# Design review: an antibody Fv against a CdiI immunity protein

The target is the CdiI immunity protein domain-containing protein from Alphaproteobacteria.

Target sequence: MRASPEFLKFGRWFMQDISGGAPTLDEMYDFVLNLFRGEERVRLRQFIDRALREASDETLKGLWKETDADIYFPTAQDLRAFLTGARDRL

Starting antibody Fv, heavy chain then light chain, each numbered sequentially: VH: EVQLVESGGGLVQPGGSLRLSCVASGLSIDGKTFSWVRQAPGKGLEWVSAISNINDKTYYSDSVKGRFTISRDSSMNTLYLQMDSLRVEDTAVYFCARIVFSLDFFGIVFKPFFEYWGQGTLVTVSS VL: QSVVTQPPSVSAAPGQKVTISCSGGSFNDDDHYVSWYQQLPGTAPKLLIYDSSKRYSGIPDRFSGSKSGTSATLDITGLQTGDEADYYCGTSDKSTSEDVFGGGTKLTVL

The predicted pose of the binder on its target:
Amino acid sequence: MRASPEFLKFGRWFMQDISGGAPTLDEMYDFVLNLFRGEERVRLRQFIDRALREASDETLKGLWKETDADIYFPTAQDLRAFLTGARDRL
Amino acid sequence: EVQLVESGGGLVQPGGSLRLSCVASGLSIDGKTFSWVRQAPGKGLEWVSAISNINDKTYYSDSVKGRFTISRDSSMNTLYLQMDSLRVEDTAVYFCARIVFSLDFFGIVFKPFFEYWGQGTLVTVSS
Amino acid sequence: QSVVTQPPSVSAAPGQKVTISCSGGSFNDDDHYVSWYQQLPGTAPKLLIYDSSKRYSGIPDRFSGSKSGTSATLDITGLQTGDEADYYCGTSDKSTSEDVFGGGTKLTVL
Repeated sequence: MRASPEFLKFGRWFMQDISGGAPTLDEMYDFVLNLFRGEERVRLRQFIDRALREASDETLKGLWKETDADIYFPTAQDLRAFLTGARDRL
Repeated sequence: EVQLVESGGGLVQPGGSLRLSCVASGLSIDGKTFSWVRQAPGKGLEWVSAISNINDKTYYSDSVKGRFTISRDSSMNTLYLQMDSLRVEDTAVYFCARIVFSLDFFGIVFKPFFEYWGQGTLVTVSS
Repeated sequence: QSVVTQPPSVSAAPGQKVTISCSGGSFNDDDHYVSWYQQLPGTAPKLLIYDSSKRYSGIPDRFSGSKSGTSATLDITGLQTGDEADYYCGTSDKSTSEDVFGGGTKLTVL
């Protein structure tokens, strides 16, 4: 399974203030997910949903690594919970 | 392969200025968090400055605040540290480093760490 | 101002285990974490451990980290002569959100 263009865009736009006073996770979801409209939003949701159903833990970590995001998930469980939160908002 | 290469170090008198550069390869610096960390001869690591992935917000340790300026030029894939009003105690090897954040999703905390480091450039401040 | 404390030196024979501690008065159990860095002589630091206990990619499992209360440890087992280095813990100062390093620990393999 390879990261879709929408998933790459999704991961690359997640941002975090170094001070630790950054927006809540919900605010970060709102910022990033509101960049996706119409068919692009549908394709993103479909990709995340498929990845959660079908990808192994290693495959899923690989997909996230493809995004080159600043955010690192210590466990696949953390990553799955994060992606579930994103899908449920789409 | 990610590589960070610092340059611009050298010998300068107290009160002088230098600009350090950090050129990245294998990694775009645009929208990412980077830091300068220094090490005085025979001493430990000291955090100096950071530039955030959010709106290029900048941070400085108290020891350099008002004298040093961190910036980036995404078109050159280069991070800078402008050092003004240099003091003898600024003598050190200066490293640039990429910061990433570990997210404990269930703990709701973002935890920074220094993933990639350059090899450093020496700044000597001496009369 | 936060002070992050490490022992200045530790030593052990090849094949043995050492433990390097990291502690500070600004640690908070719920919000606190450490990272560990190896600096071989004349080189840049290299990430070993992040999030107190997670090994970075490519780091052998003879390096391990843990955290308890306001203290963190780096354990190195099966010591090799190539492990002689300075070891630093890093954390954030909760009052300023600035990064802070411990004073470093010199490991000698005798």

All structures and outcomes below were computed, and none was tested by experiment.

## 1. Heavy-chain S102N / light-chain Y50W

Heavy-chain S102N / light-chain Y50W on the binder left predicted binding flat against the baseline, here the starting design, which was kept. S102N, in CDR-H3, exchanged a small polar side chain for a larger one; Y50W, in the light-chain framework, exchanged one aromatic for another. Neither the baseline nor the mutant gave a trustworthy model of the complex, so no contacts could be compared.

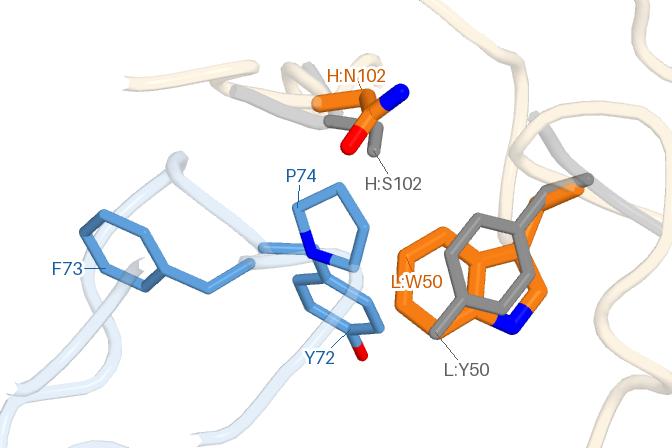
Close-up of heavy-chain S102N and light-chain Y50W, with old side chains gray, new ones orange, and target residues Y72, F73 and P74 blue. The close-ups each come from a single predicted structure, whose polar contacts are dashed; the discussion ignores those that don't recur across predictions.

## 2. Heavy-chain N53H / heavy-chain I54E

Once heavy-chain N53H/I54E was made, the predicted interaction with the target was undermined, and the baseline stayed. Both positions are in CDR-H2. I54E put a negative charge where a greasy side chain had been, while N53H brought in an aromatic ring. With no dependable model before or after, the cause stayed open, as did each mutation's share.

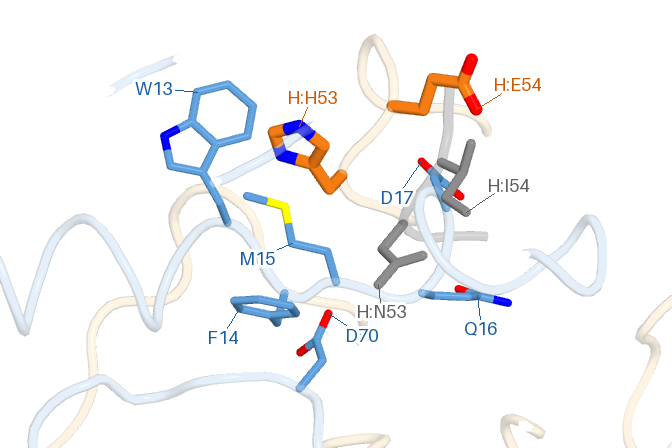
Close-up of heavy-chain N53H and I54E, with target residues W13, F14, M15, Q16, D17 and D70.

## 3. Heavy-chain L103D / light-chain Y50H

Predicted affinity for the target after heavy-chain L103D / light-chain Y50H was reduced, so the baseline was retained. L103D replaced a hydrophobic CDR-H3 side chain with an acid, and Y50H replaced a framework tyrosine with a smaller, more polar ring. The contacts were again unresolved on both sides of the change and could not explain the drop.

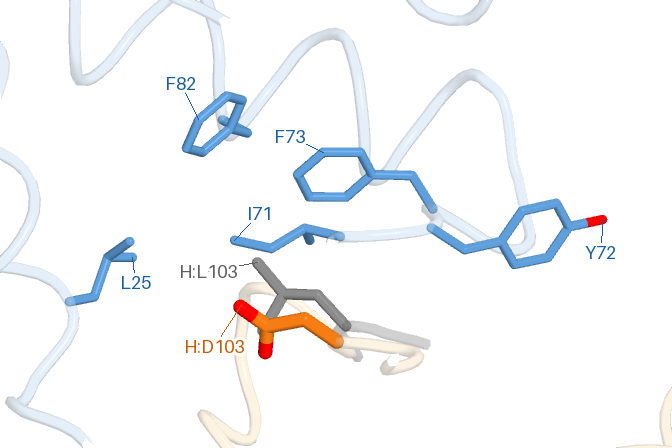
Close-up of heavy-chain L103D, with target residues L25, I71, Y72, F73 and F82.

## 4. Heavy-chain K32N / heavy-chain Y59T

The heavy-chain K32N/Y59T mutant was classed as affinity-reducing by prediction, and the baseline carried on. K32N removed a positive charge from CDR-H1; Y59T removed an aromatic ring from CDR-H2. Either loss could have mattered, but there was still no reliable model to show what these side chains touched.

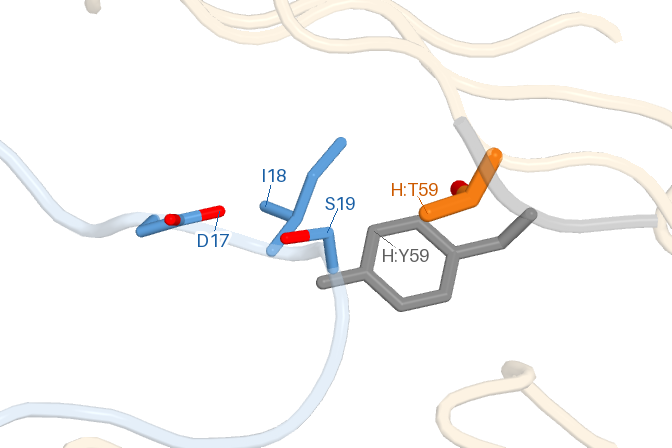
Close-up of heavy-chain Y59T, with target residues D17, I18 and S19.

## 5. Heavy-chain T33L / heavy-chain I54V

When heavy-chain T33L/I54V was introduced, the predicted complex was no different in strength, and the baseline was kept. T33L made a CDR-H1 position more hydrophobic, whereas I54V was a conservative trim in CDR-H2, from one branched aliphatic side chain to another. The contacts remained unresolved.

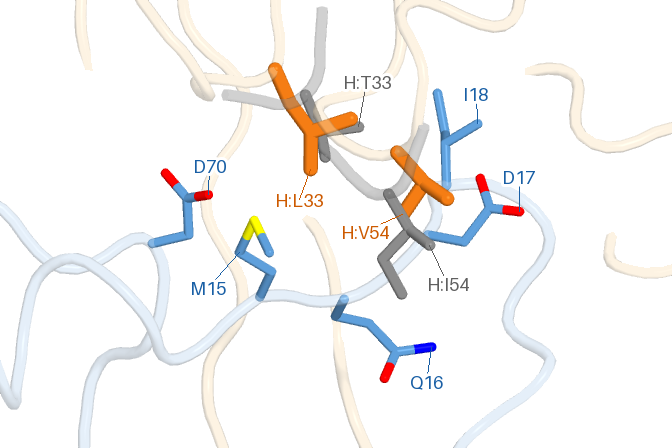
Close-up of heavy-chain T33L and I54V, with target residues M15, Q16, D17, I18 and D70.

## 6. Heavy-chain N55R / heavy-chain V100G

Heavy-chain N55R/V100G on the binder raised predicted binding over the baseline, and this mutant became the new baseline. It also gave a model clear enough to read. Yet R55, in CDR-H2, held no lasting contact with the target, and G100, in CDR-H3, only grazed target D70. The contacts therefore did not explain the gain, which belongs to the pair.

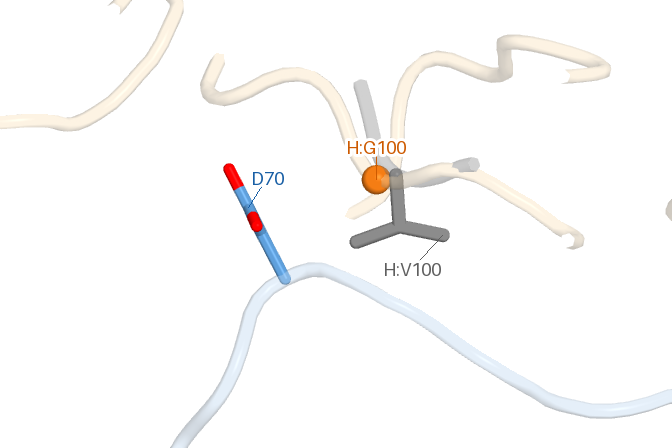
Close-up of heavy-chain V100G, with target residue D70.

## 7. Heavy-chain N53Q / heavy-chain F101Y

Once heavy-chain N53Q/F101Y was made, the predicted interaction was preserved at the baseline's level, and the baseline did not change. In CDR-H2, N53 had rested against target M15; Q53 also reached Q16 and D17, its side chain hydrogen-bonding to their backbones. In CDR-H3, F101 had lain against target Q16, I18, D70 and I71. Y101 gave up the D70 packing but added a hydrogen bond to Q16, and the backbone pairing with D70 and Y72 survived. Why the extra polar contacts brought no predicted gain was not evident.

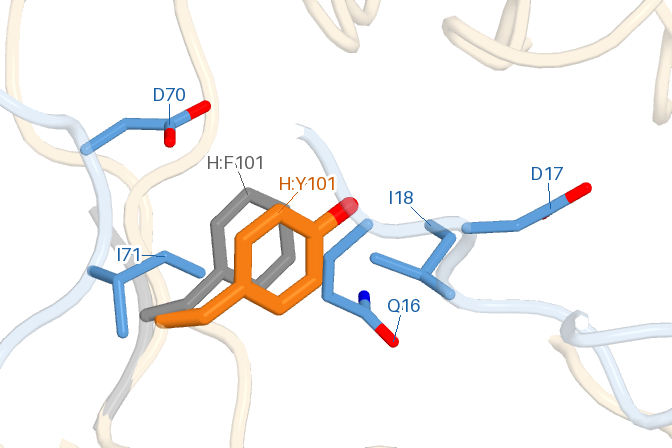
Close-up of heavy-chain F101Y, with target residues Q16, D17, I18, D70 and I71.

## 8. Heavy-chain S102W / heavy-chain F110K

Predicted affinity after heavy-chain S102W/F110K was reduced, and the baseline stayed. Both positions are in CDR-H3. S102 had made only slight contact with target Y72 and P74, while F110 had packed against Q16, M28 and I71. The mutant's model was too uncertain to show replacement contacts. A likely factor is that lysine's charge suited M28 and I71 poorly, though S102W was not tested apart.

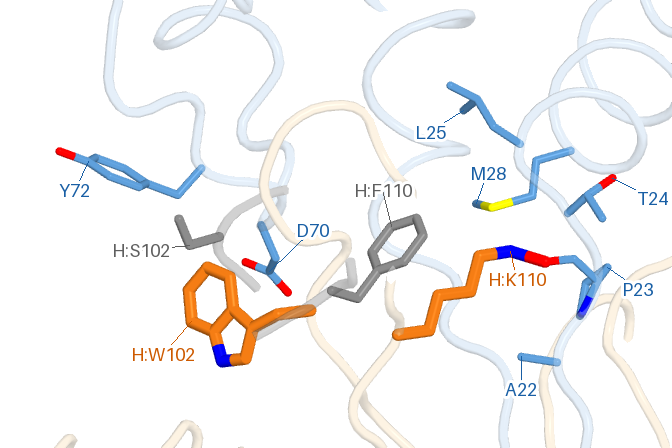
Close-up of heavy-chain S102W and F110K, with target residues A22, P23, T24, L25, M28, D70 and Y72.

## 9. Heavy-chain D104G / light-chain S57T

The heavy-chain D104G / light-chain S57T mutant was classed as affinity-reducing by prediction, leaving the baseline in place. D104, in CDR-H3, had sat near target D78, acid beside acid; S57, in CDR-L2, had lightly touched target K65. Removing a like charge might have been expected to help, so the contacts did not explain the result, and the mutant gave no reliable model.

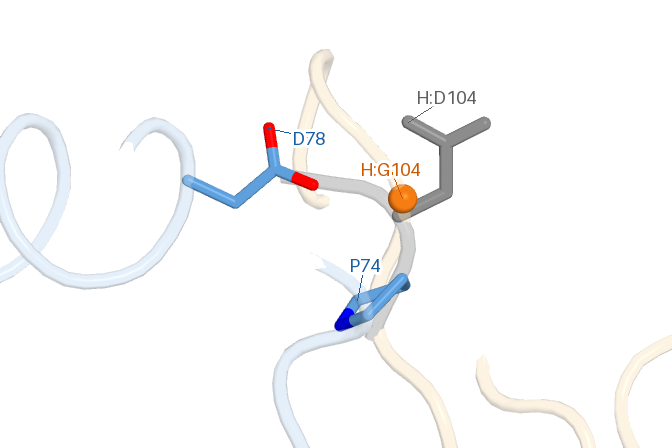
Close-up of heavy-chain D104G, with target residues P74 and D78.

## 10. Heavy-chain T33L / heavy-chain D104V

When heavy-chain T33L/D104V was introduced, the predicted complex was weaker, and the baseline was kept. T33 had made slight contact with target I18 and D70, and D104 again lay near D78. The mutant's interface could not be resolved. This was the second replacement of D104 to fare worse, each time alongside another mutation, and again the acid's proximity to D78 gave no reason for it.

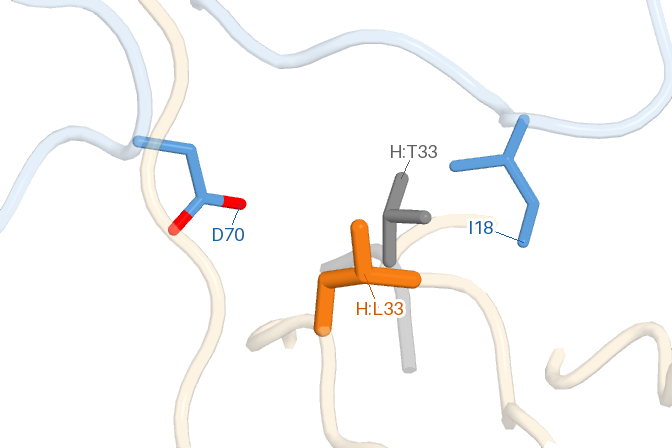
Close-up of heavy-chain T33L, with target residues I18 and D70.

## 11. Heavy-chain F101Y / heavy-chain L103F

Heavy-chain F101Y/L103F on the binder took predicted binding far above the baseline, and the mutant became the new baseline. Y101 gained a hydrogen bond to target Q16 and kept its backbone pairing with D70 and Y72, but lost packing on I18 and I71. L103 had covered target I71 and F73; F103 covered those plus F14 and F82. Elsewhere, N53 gained a hydrogen bond to Q16, while S28 lost one to R12 and Y59 lost its packing on S19. The larger aromatic at 103 probably suited this hydrophobic patch, although the two mutations were not separated.

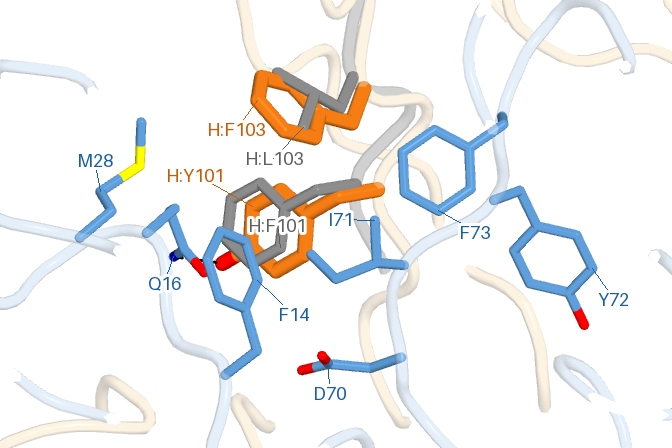
Close-up of heavy-chain F101Y and L103F, with target residues F14, Q16, M28, D70, I71, Y72 and F73.

## 12. Heavy-chain G100V / light-chain E98Y

Once heavy-chain G100V / light-chain E98Y was made, the predicted interaction was undermined, and the baseline stayed. G100 had just brushed target D70, whereas V100 packed against it. Light-chain position 98, in CDR-L3, had no lasting contact either way. Heavy-chain T33 gained hydrogen bonds to D70, but R98 lost its packing there, and K32 exchanged a hydrogen bond to the D68 backbone for packing on D68. Valine may be a poor partner for a charged aspartate, though E98Y could have contributed.

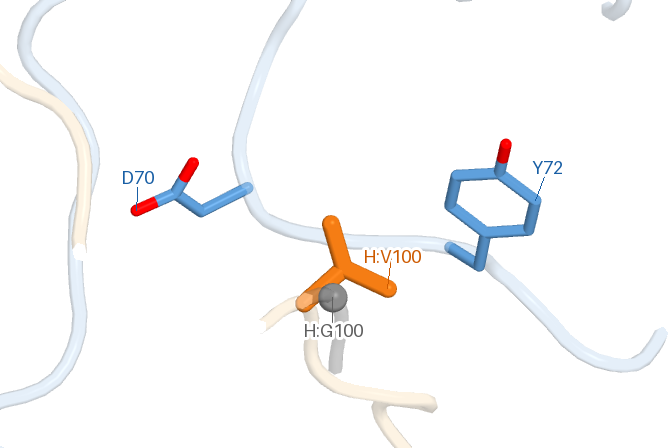
Close-up of heavy-chain G100V, with target residues D70 and Y72.

## 13. Heavy-chain D30E / heavy-chain F105Y

Predicted affinity after heavy-chain D30E/F105Y was improved, and the mutant became the new baseline. E30, in CDR-H1, kept the backbone hydrogen bond to target R12 and added packing on W13. Y105, in CDR-H3, kept F105's contacts: packing on L25, D78, A81 and F82, and a backbone hydrogen bond to D78. Nearby, S28 regained its hydrogen bond to R12. K32 exchanged its bond to the D68 backbone for one to the R12 backbone and formed a salt bridge with D70. That pairing of opposite charges may have helped, but neither mutation was isolated.

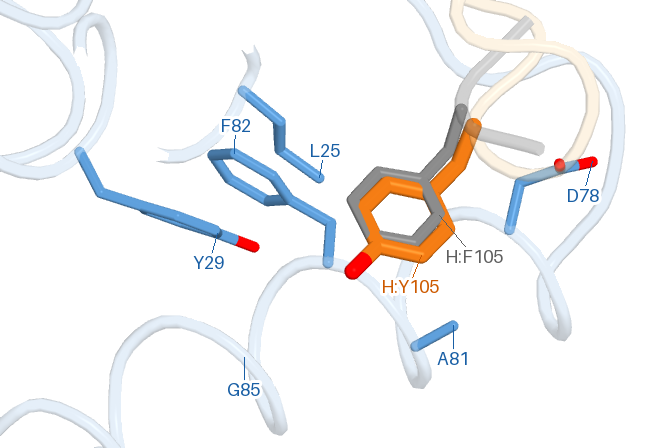
Close-up of heavy-chain F105Y, with target residues L25, Y29, D78, A81, F82 and G85.

## 14. Heavy-chain K32R / heavy-chain N53Q

The heavy-chain K32R/N53Q mutant was classed as affinity-enhancing by prediction, and it became the new baseline. K32 had hydrogen-bonded to the target R12 backbone and formed a salt bridge with D70. R32 kept the R12 bond, added one to the D68 backbone and still packed on D70, but the salt bridge was no longer seen. Q53 kept N53's contacts with M15 and Q16 and added hydrogen bonds to the D17 backbone and to D70. Y101 lost packing on I71. The added polar contacts plausibly outweighed these losses, with credit shared by the pair.

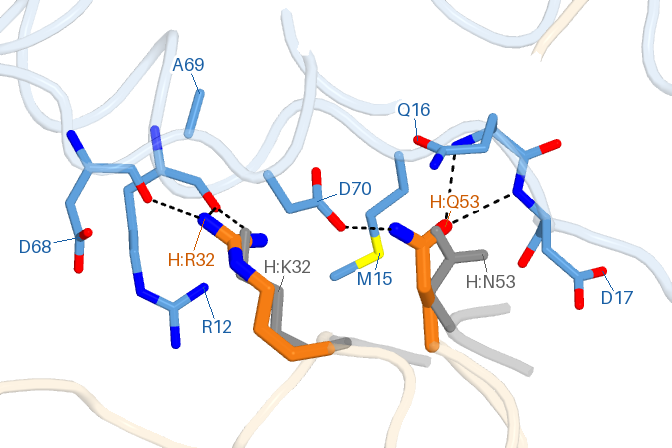
Close-up of heavy-chain K32R and N53Q, with target residues R12, M15, Q16, D17, D68, A69 and D70.

## 15. Heavy-chain I54N / light-chain Y50L

When heavy-chain I54N / light-chain Y50L was introduced, the predicted complex was far weaker, and the baseline was kept. I54 had packed on target M15, I18 and F31; N54 touched only D17. L50 still packed on Y72, as Y50 had. Light-chain Y56 and S57 gained contacts with Y72, but heavy-chain F103 lost F82, Y105 lost its backbone bond to D78, and F110 lost F14. Polar asparagine was probably a poor match for the hydrophobic site that I54 had filled.

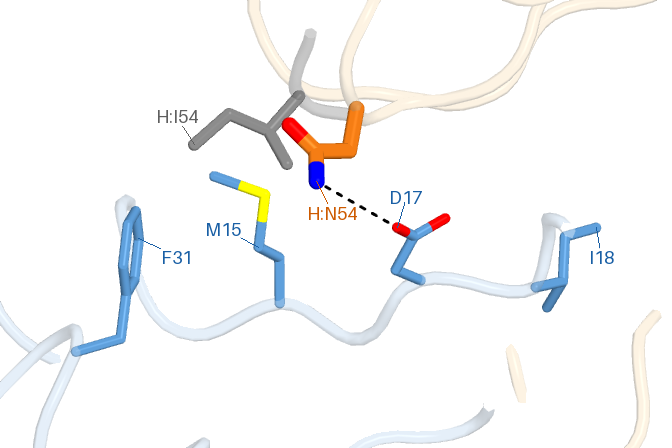
Close-up of heavy-chain I54N, with target residues M15, D17, I18 and F31.

## 16. Heavy-chain S102T / heavy-chain F106G

Heavy-chain S102T/F106G on the binder dropped predicted binding far below the baseline, which was kept. S102 had only skimmed target Y72 and P74, while F106 had packed on Q77, D78 and A81. The mutant gave no reliable model. Glycine has no side chain with which to replace phenylalanine's packing, a likely contributor, though S102T was not tested alone.

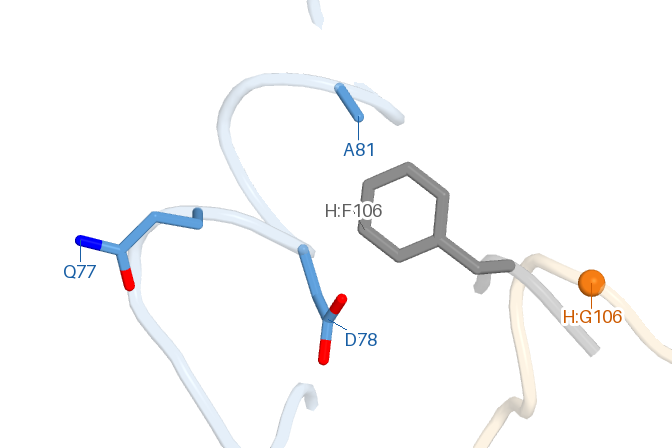
Close-up of heavy-chain F106G, with target residues Q77, D78 and A81.

## The best design

The overall best was the heavy-chain K32R/N53Q mutant from section 14. It was predicted to bind far better than the starting design, with a confidently modelled interface.

Final antibody Fv, heavy chain then light chain: VH: EVQLVESGGGLVQPGGSLRLSCVASGLSIEGRTFSWVRQAPGKGLEWVSAISQIRDKTYYSDSVKGRFTISRDSSMNTLYLQMDSLRVEDTAVYFCARIGYSFDYFGIVFKPFFEYWGQGTLVTVSS VL: QSVVTQPPSVSAAPGQKVTISCSGGSFNDDDHYVSWYQQLPGTAPKLLIYDSSKRYSGIPDRFSGSKSGTSATLDITGLQTGDEADYYCGTSDKSTSEDVFGGGTKLTVL

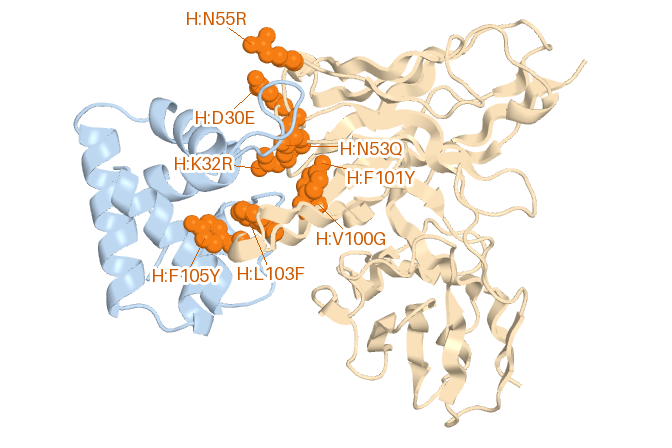
The whole final complex, with the target pale blue, the binder pale orange, and side chains that differ from the start shown as orange spheres.

## What this target wants from a binder

The predictions favor a heavy chain that fills the target's hydrophobic surface with CDR-H3 aromatics. F103 covers I71, F73 and F82; Y105 covers L25, A81 and F82; F106 packs by A81; and F110 meets F14, M28 and I71. Acid at 103, lysine at 110 and glycine at 106 all accompanied losses, though always with a second mutation. Position 54 in CDR-H2 appears to need a branched aliphatic for M15, I18 and F31: valine held level, while glutamate and asparagine did worse, again in pairs.

Around that core, the predictions favor long polar or charged side chains. R32 and Q53 reach the D68, D70, Q16 and D17 region, and E30 sits by R12 and W13. Q53 showed no gain in its first pairing but was part of a gain in its second, so its value may depend on context. Position 100, beside D70, seems better small, since valine was on the weaker side of both comparisons.

D104 is best left alone for now: glycine and valine both came with losses, despite its closeness to D78. The light chain contributes less, mainly through Y50 on Y72, K54 at P74 and S57 at K65.